Design review of a nanobody against a Kitasatospora SCP2 domain-containing protein

This site on an SCP2 domain-containing protein from Kitasatospora mixes nonpolar side chains with charged ones across helix, strand and loop. The chemical problem is to cover the greasy surface without stripping water from charges that then have no partner.

The target sequence is: MNYTLLAEASAKLIHNPGIQARAVLNAVYVDVDPEDDRTVKISFGPGQRPGETGVDFTLLDARKAPLDTLAGNVRNGDGITGYAKKALFEVIDVWYKPVA

The starting nanobody is: EVQLVESGGGVVQPGGSLRLSCAASGFTFSRLTYYWYRQAAGIERELIAAISTDGSTDYVDSVKGRFTISRDNSENTMYLQMNSLRAEDTGLYYCARALSLVGGGYLGPSNSSSWGQGTLVTVSS

Predicted structure:
């Protein structure tokens, strides 16, 4: 599995005028909200089981220190870049939405 | 601060019961899938139970019928009810959270995830 290519493809799929995304090595850095100085890092690597890819989401503070991590795993035959984009919106709901 | 805190472990005889708790804080509890893992000395952590956002559950064969995972979104807490305990159930028990499944993948913490201290379950005569 080429994790650098997965990061590059995922960054292109995610990036749009409202969400800035850039790939660096095996990771994508996402600026979700221009008025929020936190960053979401998406890291690609081996999954928990053979035949899976790990897709980890890390919330970073303004100094790029980790605040929280959520792990994902996806089967290698199942649209890994699409998973990363869809899971990013779940992560946004968890970390960037108000808690009642 | 984001936290998952395991509790409820203890020493019981074979055939006994324990109820483990996993208390969550600092994030939106109801939007995630939760897991219980266990680890005996000298072996890798094994996934034993999962509960999805819609309440659907899944178990490994070795615990089916004996363990029940549940969640209470109003209390931000997940539980593992363990009945008919056996010596091979001895180990540290950890809770974990993960994103929803997409594309048929399984969720769980990666090997690089931070783990808590766990809660110890000892089953001995």
């Amino acid at each position: 599995m080429n994790y650098t290519l997965l990061a590059e493809a995922s960054a292109k799929l995610i990036h749009n005028p409202g969400i800035q995304a850039r790939a660096v090595l095996n990771a994508v850095y996402v600026d979700v909200d221009p008025e929020d100085d936190r960053t979401v890092k998406i890291s690609f690597g081996p999954g928990q089981r053979p035949g899976e890819t790990g897709v980890d989401f890390t919330l970073l503070d303004a100094r790029k220190a980790p605040l929280d991590t959520l792990a994902g795993n996806v089967r290698n035959g199942d649209g890994i870049t699409g998973y990363a984009k869809k899971a990013l919106f779940e992560v946004i709901d968890v970390w960037y939405k108000p808690v009642a | 601060e984001v936290q998952l805190v395991e509790s409820g472990g203890g020493v019981v005889q074979p055939g006994g019961s324990l109820r483990l708790s996993c208390a969550a804080s600092g994030f939106t509890f109801s939007r995630l899938t939760y897991y219980w893992y266990r680890q005996a000395a000298g072996i890798e952590r094994e996934l034993i139970a999962a509960i999805s956002t819609d309440g659907s559950t899944d178990y490994v064969d070795s615990v089916k019928g004996r363990f029940t995972i549940s969640r209470d979104n109003s209390e931000n807490t997940m539980y593992l009810q363990m009945n008919s305990l056996r010596a091979e159930d001895t180990g540290l028990y950890y809770c974990a959270r993960a994103l929803s499944l997409v594309g048929g993948g399984y969720l769980g913490p990666s090997n690089s995830s931070s783990w808590g201290q766990g809660t110890l379950v000892t089953v001995s005569s």

Numbering runs sequentially along each chain and follows no antibody scheme. Every structure and outcome here comes from computational prediction, with nothing measured in an experiment.

At the start, the binder's CDR1 rests R31 against target D93, and L32 against L70 and V94. In CDR3, R97 pairs with target D68, L99 meets a nonpolar patch, S100 hydrogen-bonds to E90, and Y106 lies against R49. Each mutant is made from the incumbent, the best design so far, and judged against it. Edited positions always belong to the binder.

With G to F at position 108, the modelled interface is essentially unchanged, and the starting design stays. This CDR3 glycine only grazes target Q48, A71, G72 and N73. The mutant cannot be placed reliably, so it is unclear whether the ring finds anything to cover.

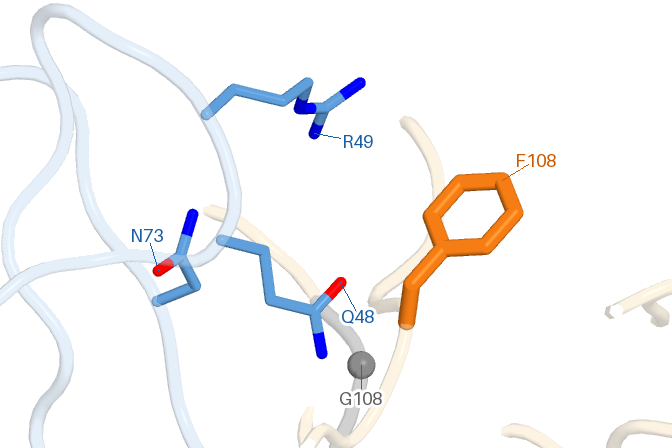
G to F at position 108, with the old side chain in gray, the new one in orange, and target Q48, R49 and N73 in blue. Throughout, dashed lines are the polar contacts of just the one model drawn; the discussion ignores those that don't recur across predictions.

Changing L to D at position 32 is predicted to diminish binding. The leucine sits against target L70 and V94, and the mutant has no dependable pose. A carboxylate is plausibly costly to desolvate beside these nonpolar side chains.

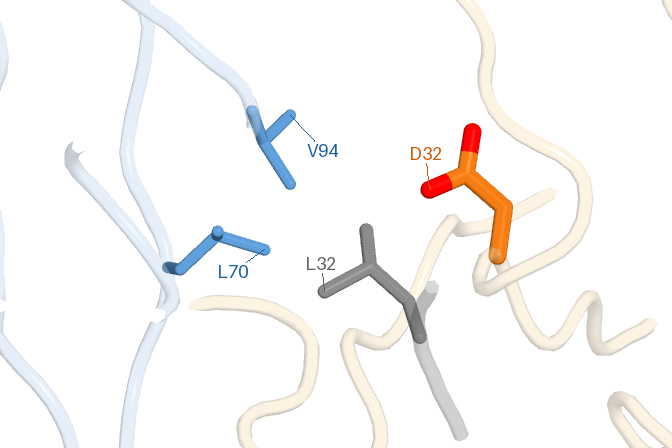
L to D at position 32, beside target L70 and V94.

With R to I at position 97, the modelled interface deteriorates. The arginine forms a salt bridge with target D68, hydrogen-bonds to the T69 backbone and leans on L70. Isoleucine's placement is uncertain, but its side chain can supply neither polar interaction, which may explain the loss.

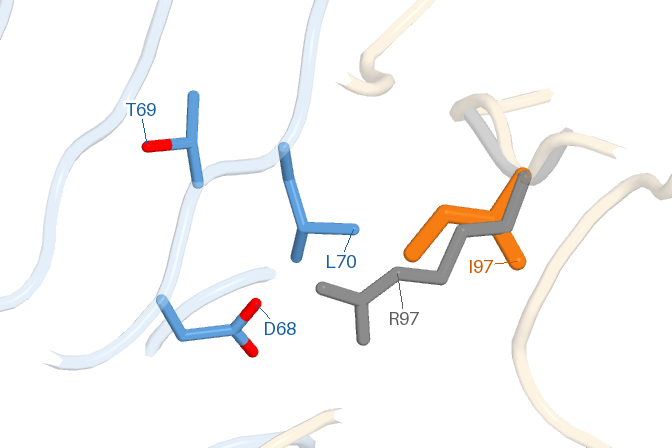
R to I at position 97, laid onto the earlier pose, with target D68, T69 and L70.

A mutant with R to N at position 97 is predicted to bind more weakly too. No trustworthy pose emerges. Asparagine is polar but short and neutral, which suggests that engaging target D68 and T69 takes arginine's reach, its charge or both.

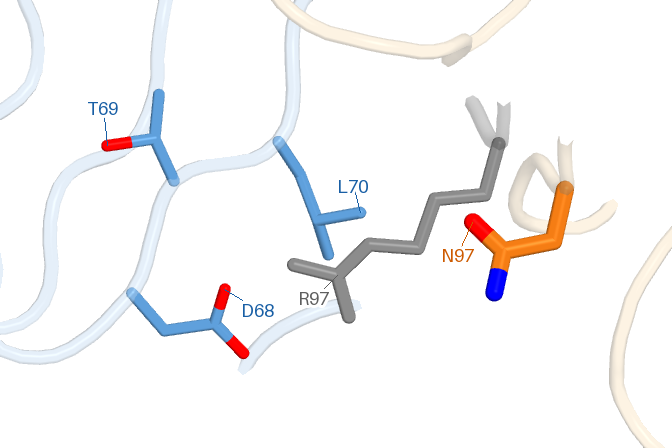
R to N at position 97, near target D68, T69 and L70.

Combining R to I at position 97 with G to M at position 105 makes the modelled interface deteriorate. The arginine that pairs with target D68 is gone, and methionine, whose contacts are unresolved, replaces a CDR3 glycine that skims N73, V74 and R75. The isoleucine is already unfavorable alone, so all that follows about methionine is that it fails to compensate.

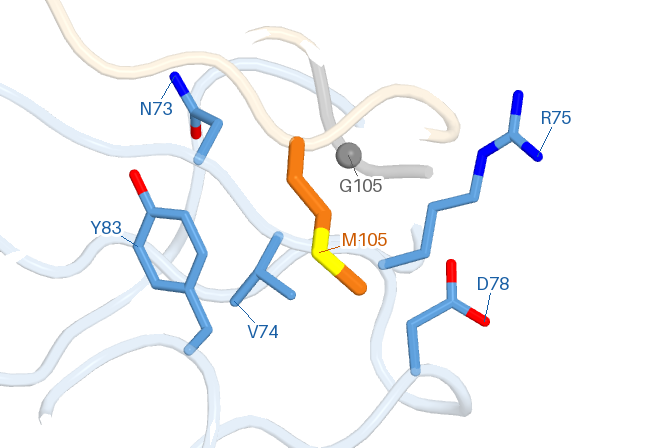
G to M at position 105, with target N73, V74, R75, D78 and Y83.

The edit L to R at position 32 is expected to diminish binding. Leucine's contact with target L70 and V94 gives way to an uncertain arrangement. Both signs of charge now fare poorly here, consistent with a nonpolar patch that offers neither a partner.

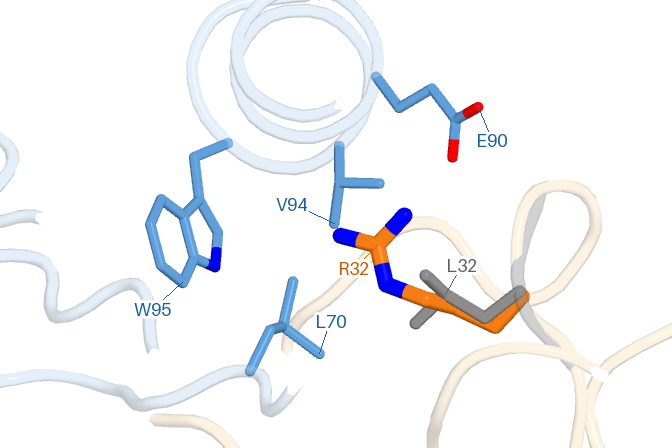
L to R at position 32, laid onto the earlier pose, with target L70, E90, V94 and W95.

For L to N at position 32, predicted binding stays about level, and the incumbent keeps its leucine. Whether asparagine still meets target L70 and V94 cannot be told. Its tolerance suggests that aspartate and arginine suffer more from adding charge than from losing leucine's packing.

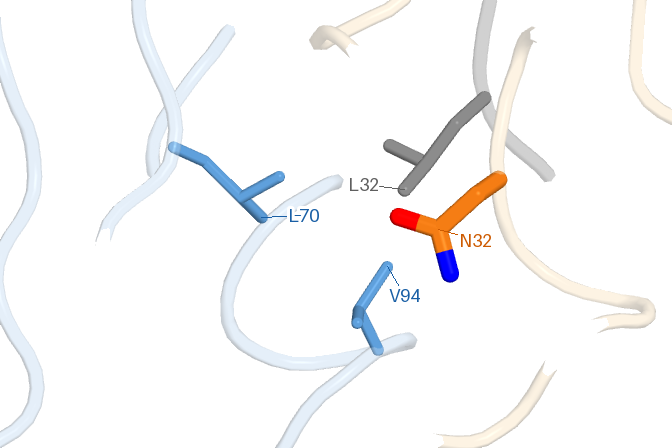
L to N at position 32, next to target L70 and V94.

Swapping L to F at position 107 leaves the modelled interface about as good as before, and the edit is not kept. This CDR3 leucine brushes target G72, N73 and Y83. The ring settles against N73, and binder L99 gains a main-chain hydrogen bond with the target A71 backbone. The contacts do not explain why these additions bring no benefit.

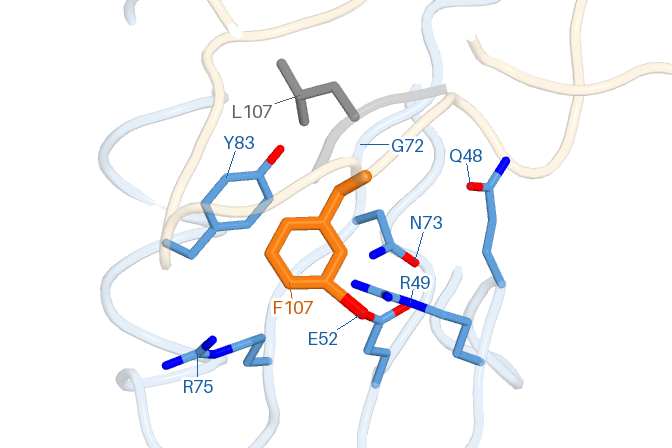
L to F at position 107, among target residues including G72, N73 and Y83.

With A to I at position 98, the modelled interface deteriorates. The alanine lies between binder R97 and L99 and lightly touches target A71. A bulky, branched side chain might disturb those neighbors, though the mutant's pose is too uncertain to show it.

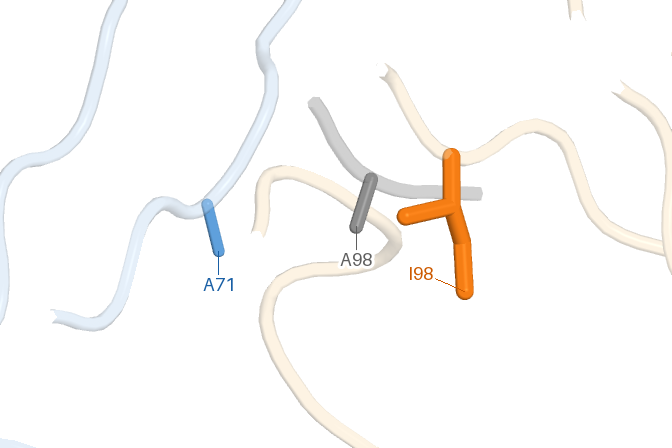
A to I at position 98, beside target A71.

In CDR1, F to Y at position 27 is predicted to diminish binding. The phenylalanine makes only glancing contact with target V94, and the tyrosine cannot be located with confidence. So slight a contact does not account for the cost of an added hydroxyl.

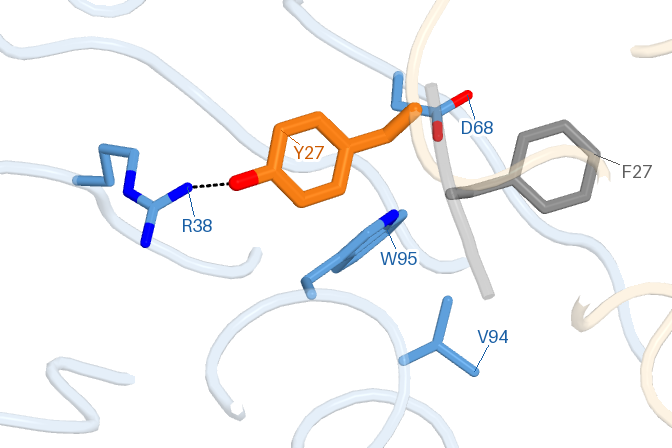
F to Y at position 27, with target R38, D68, V94 and W95.

The edit L to F at position 99 causes the modelled interface to deteriorate. Leucine nestles against target F57, L70 and V91, while the mutant lacks a reliable pose. Both side chains are nonpolar, so the larger, rigid ring is probably a poorer match in shape.

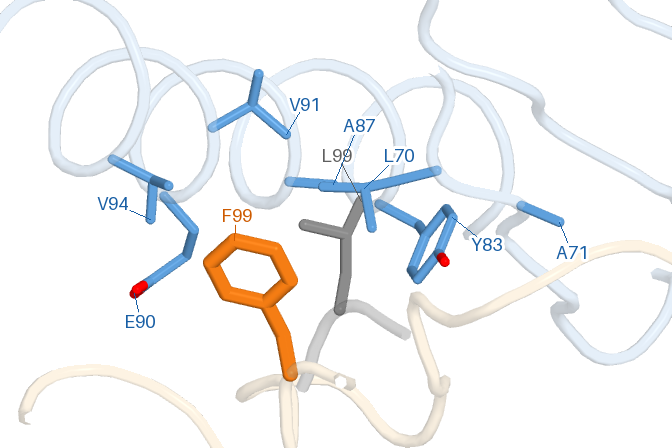
L to F at position 99, among target residues including L70, A87, E90 and V91.

After G to L at position 103, predicted binding is much the same, and the incumbent stands. This CDR3 glycine has no consistent contact with the target, and leucine only just reaches target D78. The position seems too peripheral for the added bulk to matter.

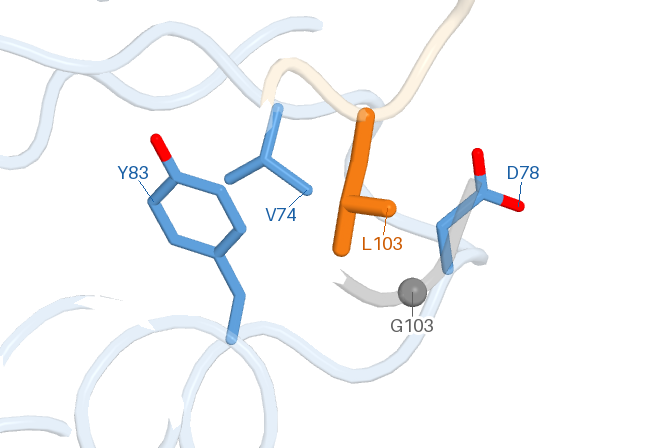
G to L at position 103, with the old binder laid onto the new pose, near target V74, D78 and Y83.

When Y to F at position 106 comes together with G to D at position 108, the modelled interface improves, and this mutant becomes the incumbent. The binder shifts on the target. Tyrosine's packing against target R49 gives way to a backbone hydrogen bond from F106 to that residue, and D108 makes a backbone hydrogen bond to target Q48, which glycine only grazes. Binder V102 loses its hold on target Y83 and K86. An acid near R49 may be favorable, but neither edit is tested alone, so neither can take the credit.

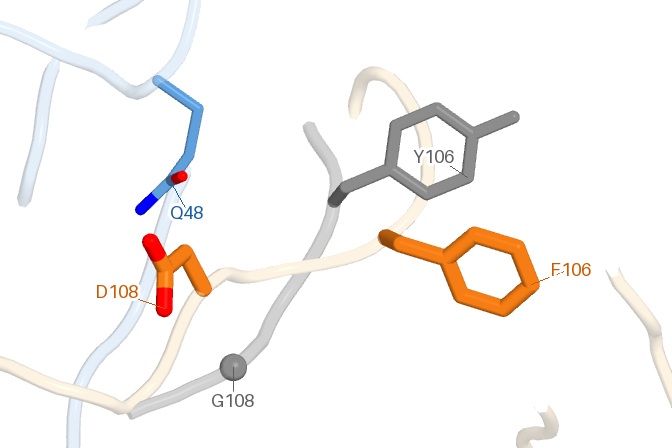
Y to F at position 106 and G to D at position 108, with the old binder laid onto the new pose, near target Q48.

Changing F to Q at position 106 is predicted to boost binding, and the glutamine is carried forward. The backbone hydrogen bond to target R49 disappears, and glutamine finds no lasting partner on the target. Elsewhere, binder R97 regains its hydrogen bond to the target T69 backbone and binder S110 comes to rest on target Q48, while binder L99 and L107 lose their packing on target V91 and G72, respectively. The benefit may be indirect, with a polar side chain sitting comfortably in water and letting the loop resettle.

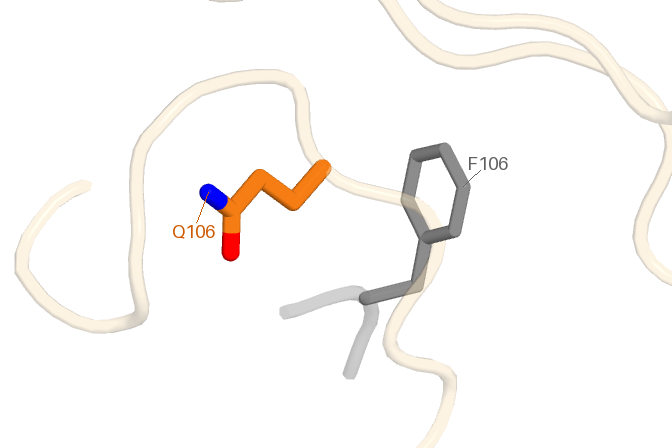
F to Q at position 106, with the old binder laid onto the new pose and no target residue close enough to draw.

With R to L at position 31 and L to W at position 99 together, the modelled interface deteriorates sharply. In the incumbent, the arginine lies against target D93 and the leucine against target F57, L70 and E90. Neither replacement can be placed with any certainty. Tryptophan may be too bulky, in line with the phenylalanine result, and position 31 loses a positive charge beside an acid, but the two effects cannot be separated.

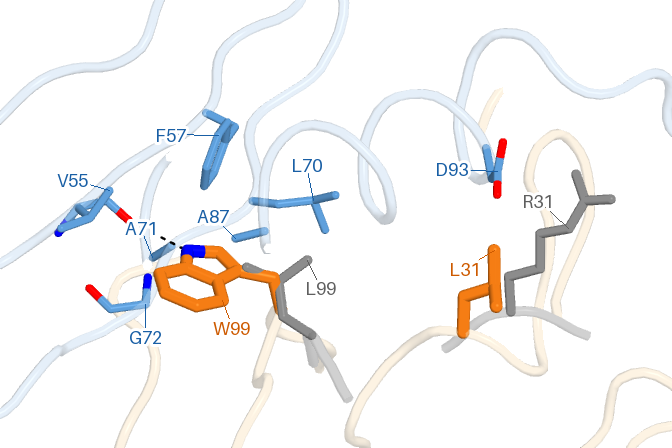
L to W at position 99 and R to L at position 31, among target residues including F57, L70 and D93.

The edit T to Y at position 28 is predicted to boost binding, and it joins the incumbent. This CDR1 threonine hydrogen-bonds to the backbone of target V94 and K97 and touches V94 and V99. Tyrosine gives up those side-chain hydrogen bonds, keeps the main-chain one with V94, and lies against V94 and K97. Binder R31 also gains packing on target E90 and V94. The broad ring plausibly covers the end of the target helix better and helps seat CDR1.

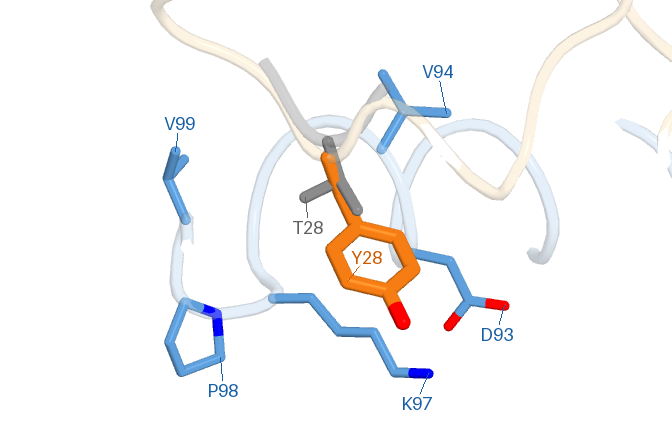
T to Y at position 28, with target D93, V94, K97, P98 and V99.

For D to N at position 108, the modelled interface holds roughly steady, and the aspartate stays. By now it forms a salt bridge with target R49, whereas asparagine keeps no regular contact. The bridge therefore appears to add little, perhaps because water competes for both charges.

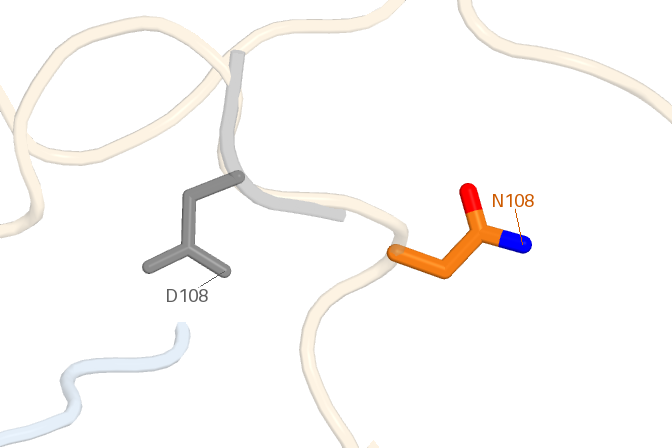
D to N at position 108, with the old binder laid onto the new pose and no target residue near enough to show.

The best design overall carries T to Y at position 28, Y to Q at position 106 (by way of F) and G to D at position 108. Its modelled interface is far better than the starting one, although the prediction is only moderately confident.

Its sequence is: EVQLVESGGGVVQPGGSLRLSCAASGFYFSRLTYYWYRQAAGIERELIAAISTDGSTDYVDSVKGRFTISRDNSENTMYLQMNSLRAEDTGLYYCARALSLVGGGQLDPSNSSSWGQGTLVTVSS

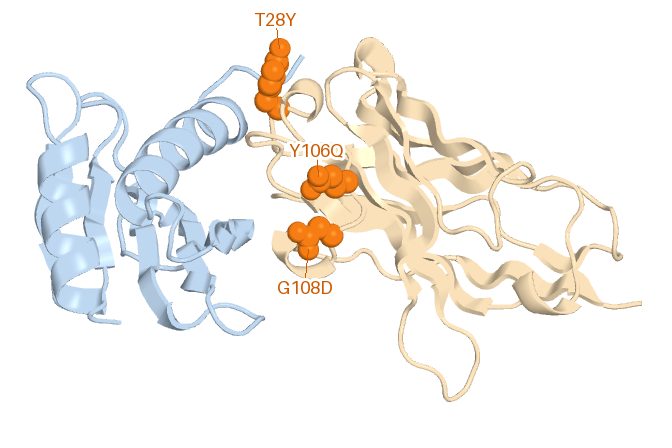
The whole final complex, with the target in pale blue, the binder in pale orange, and the changed side chains Y28, Q106 and D108 as orange spheres.

The predictions favor a binder that holds the target's strands and helix with CDR1 and the beginning of CDR3. In CDR3, that means a long, positive arginine at 97 for target D68, a small residue at 98, and leucine at 99 against target F57 and L70. The backbone of binder S100 and L101 hydrogen-bonds to target E90, though neither position is tested. In CDR1, phenylalanine at 27, tyrosine at 28 and an uncharged residue at 32 gather around target V94, while binder R31 pairs with target D93.

Farther along CDR3 the predictions are more permissive: glutamine is preferred to phenylalanine at 106, aspartate and asparagine serve about equally at 108, and extra bulk at 103 or 107 makes little difference. They weigh against charge at 32, shorter neutral residues at 97, a bulky branched side chain at 98, aromatic rings at 99 and an added hydroxyl at 27.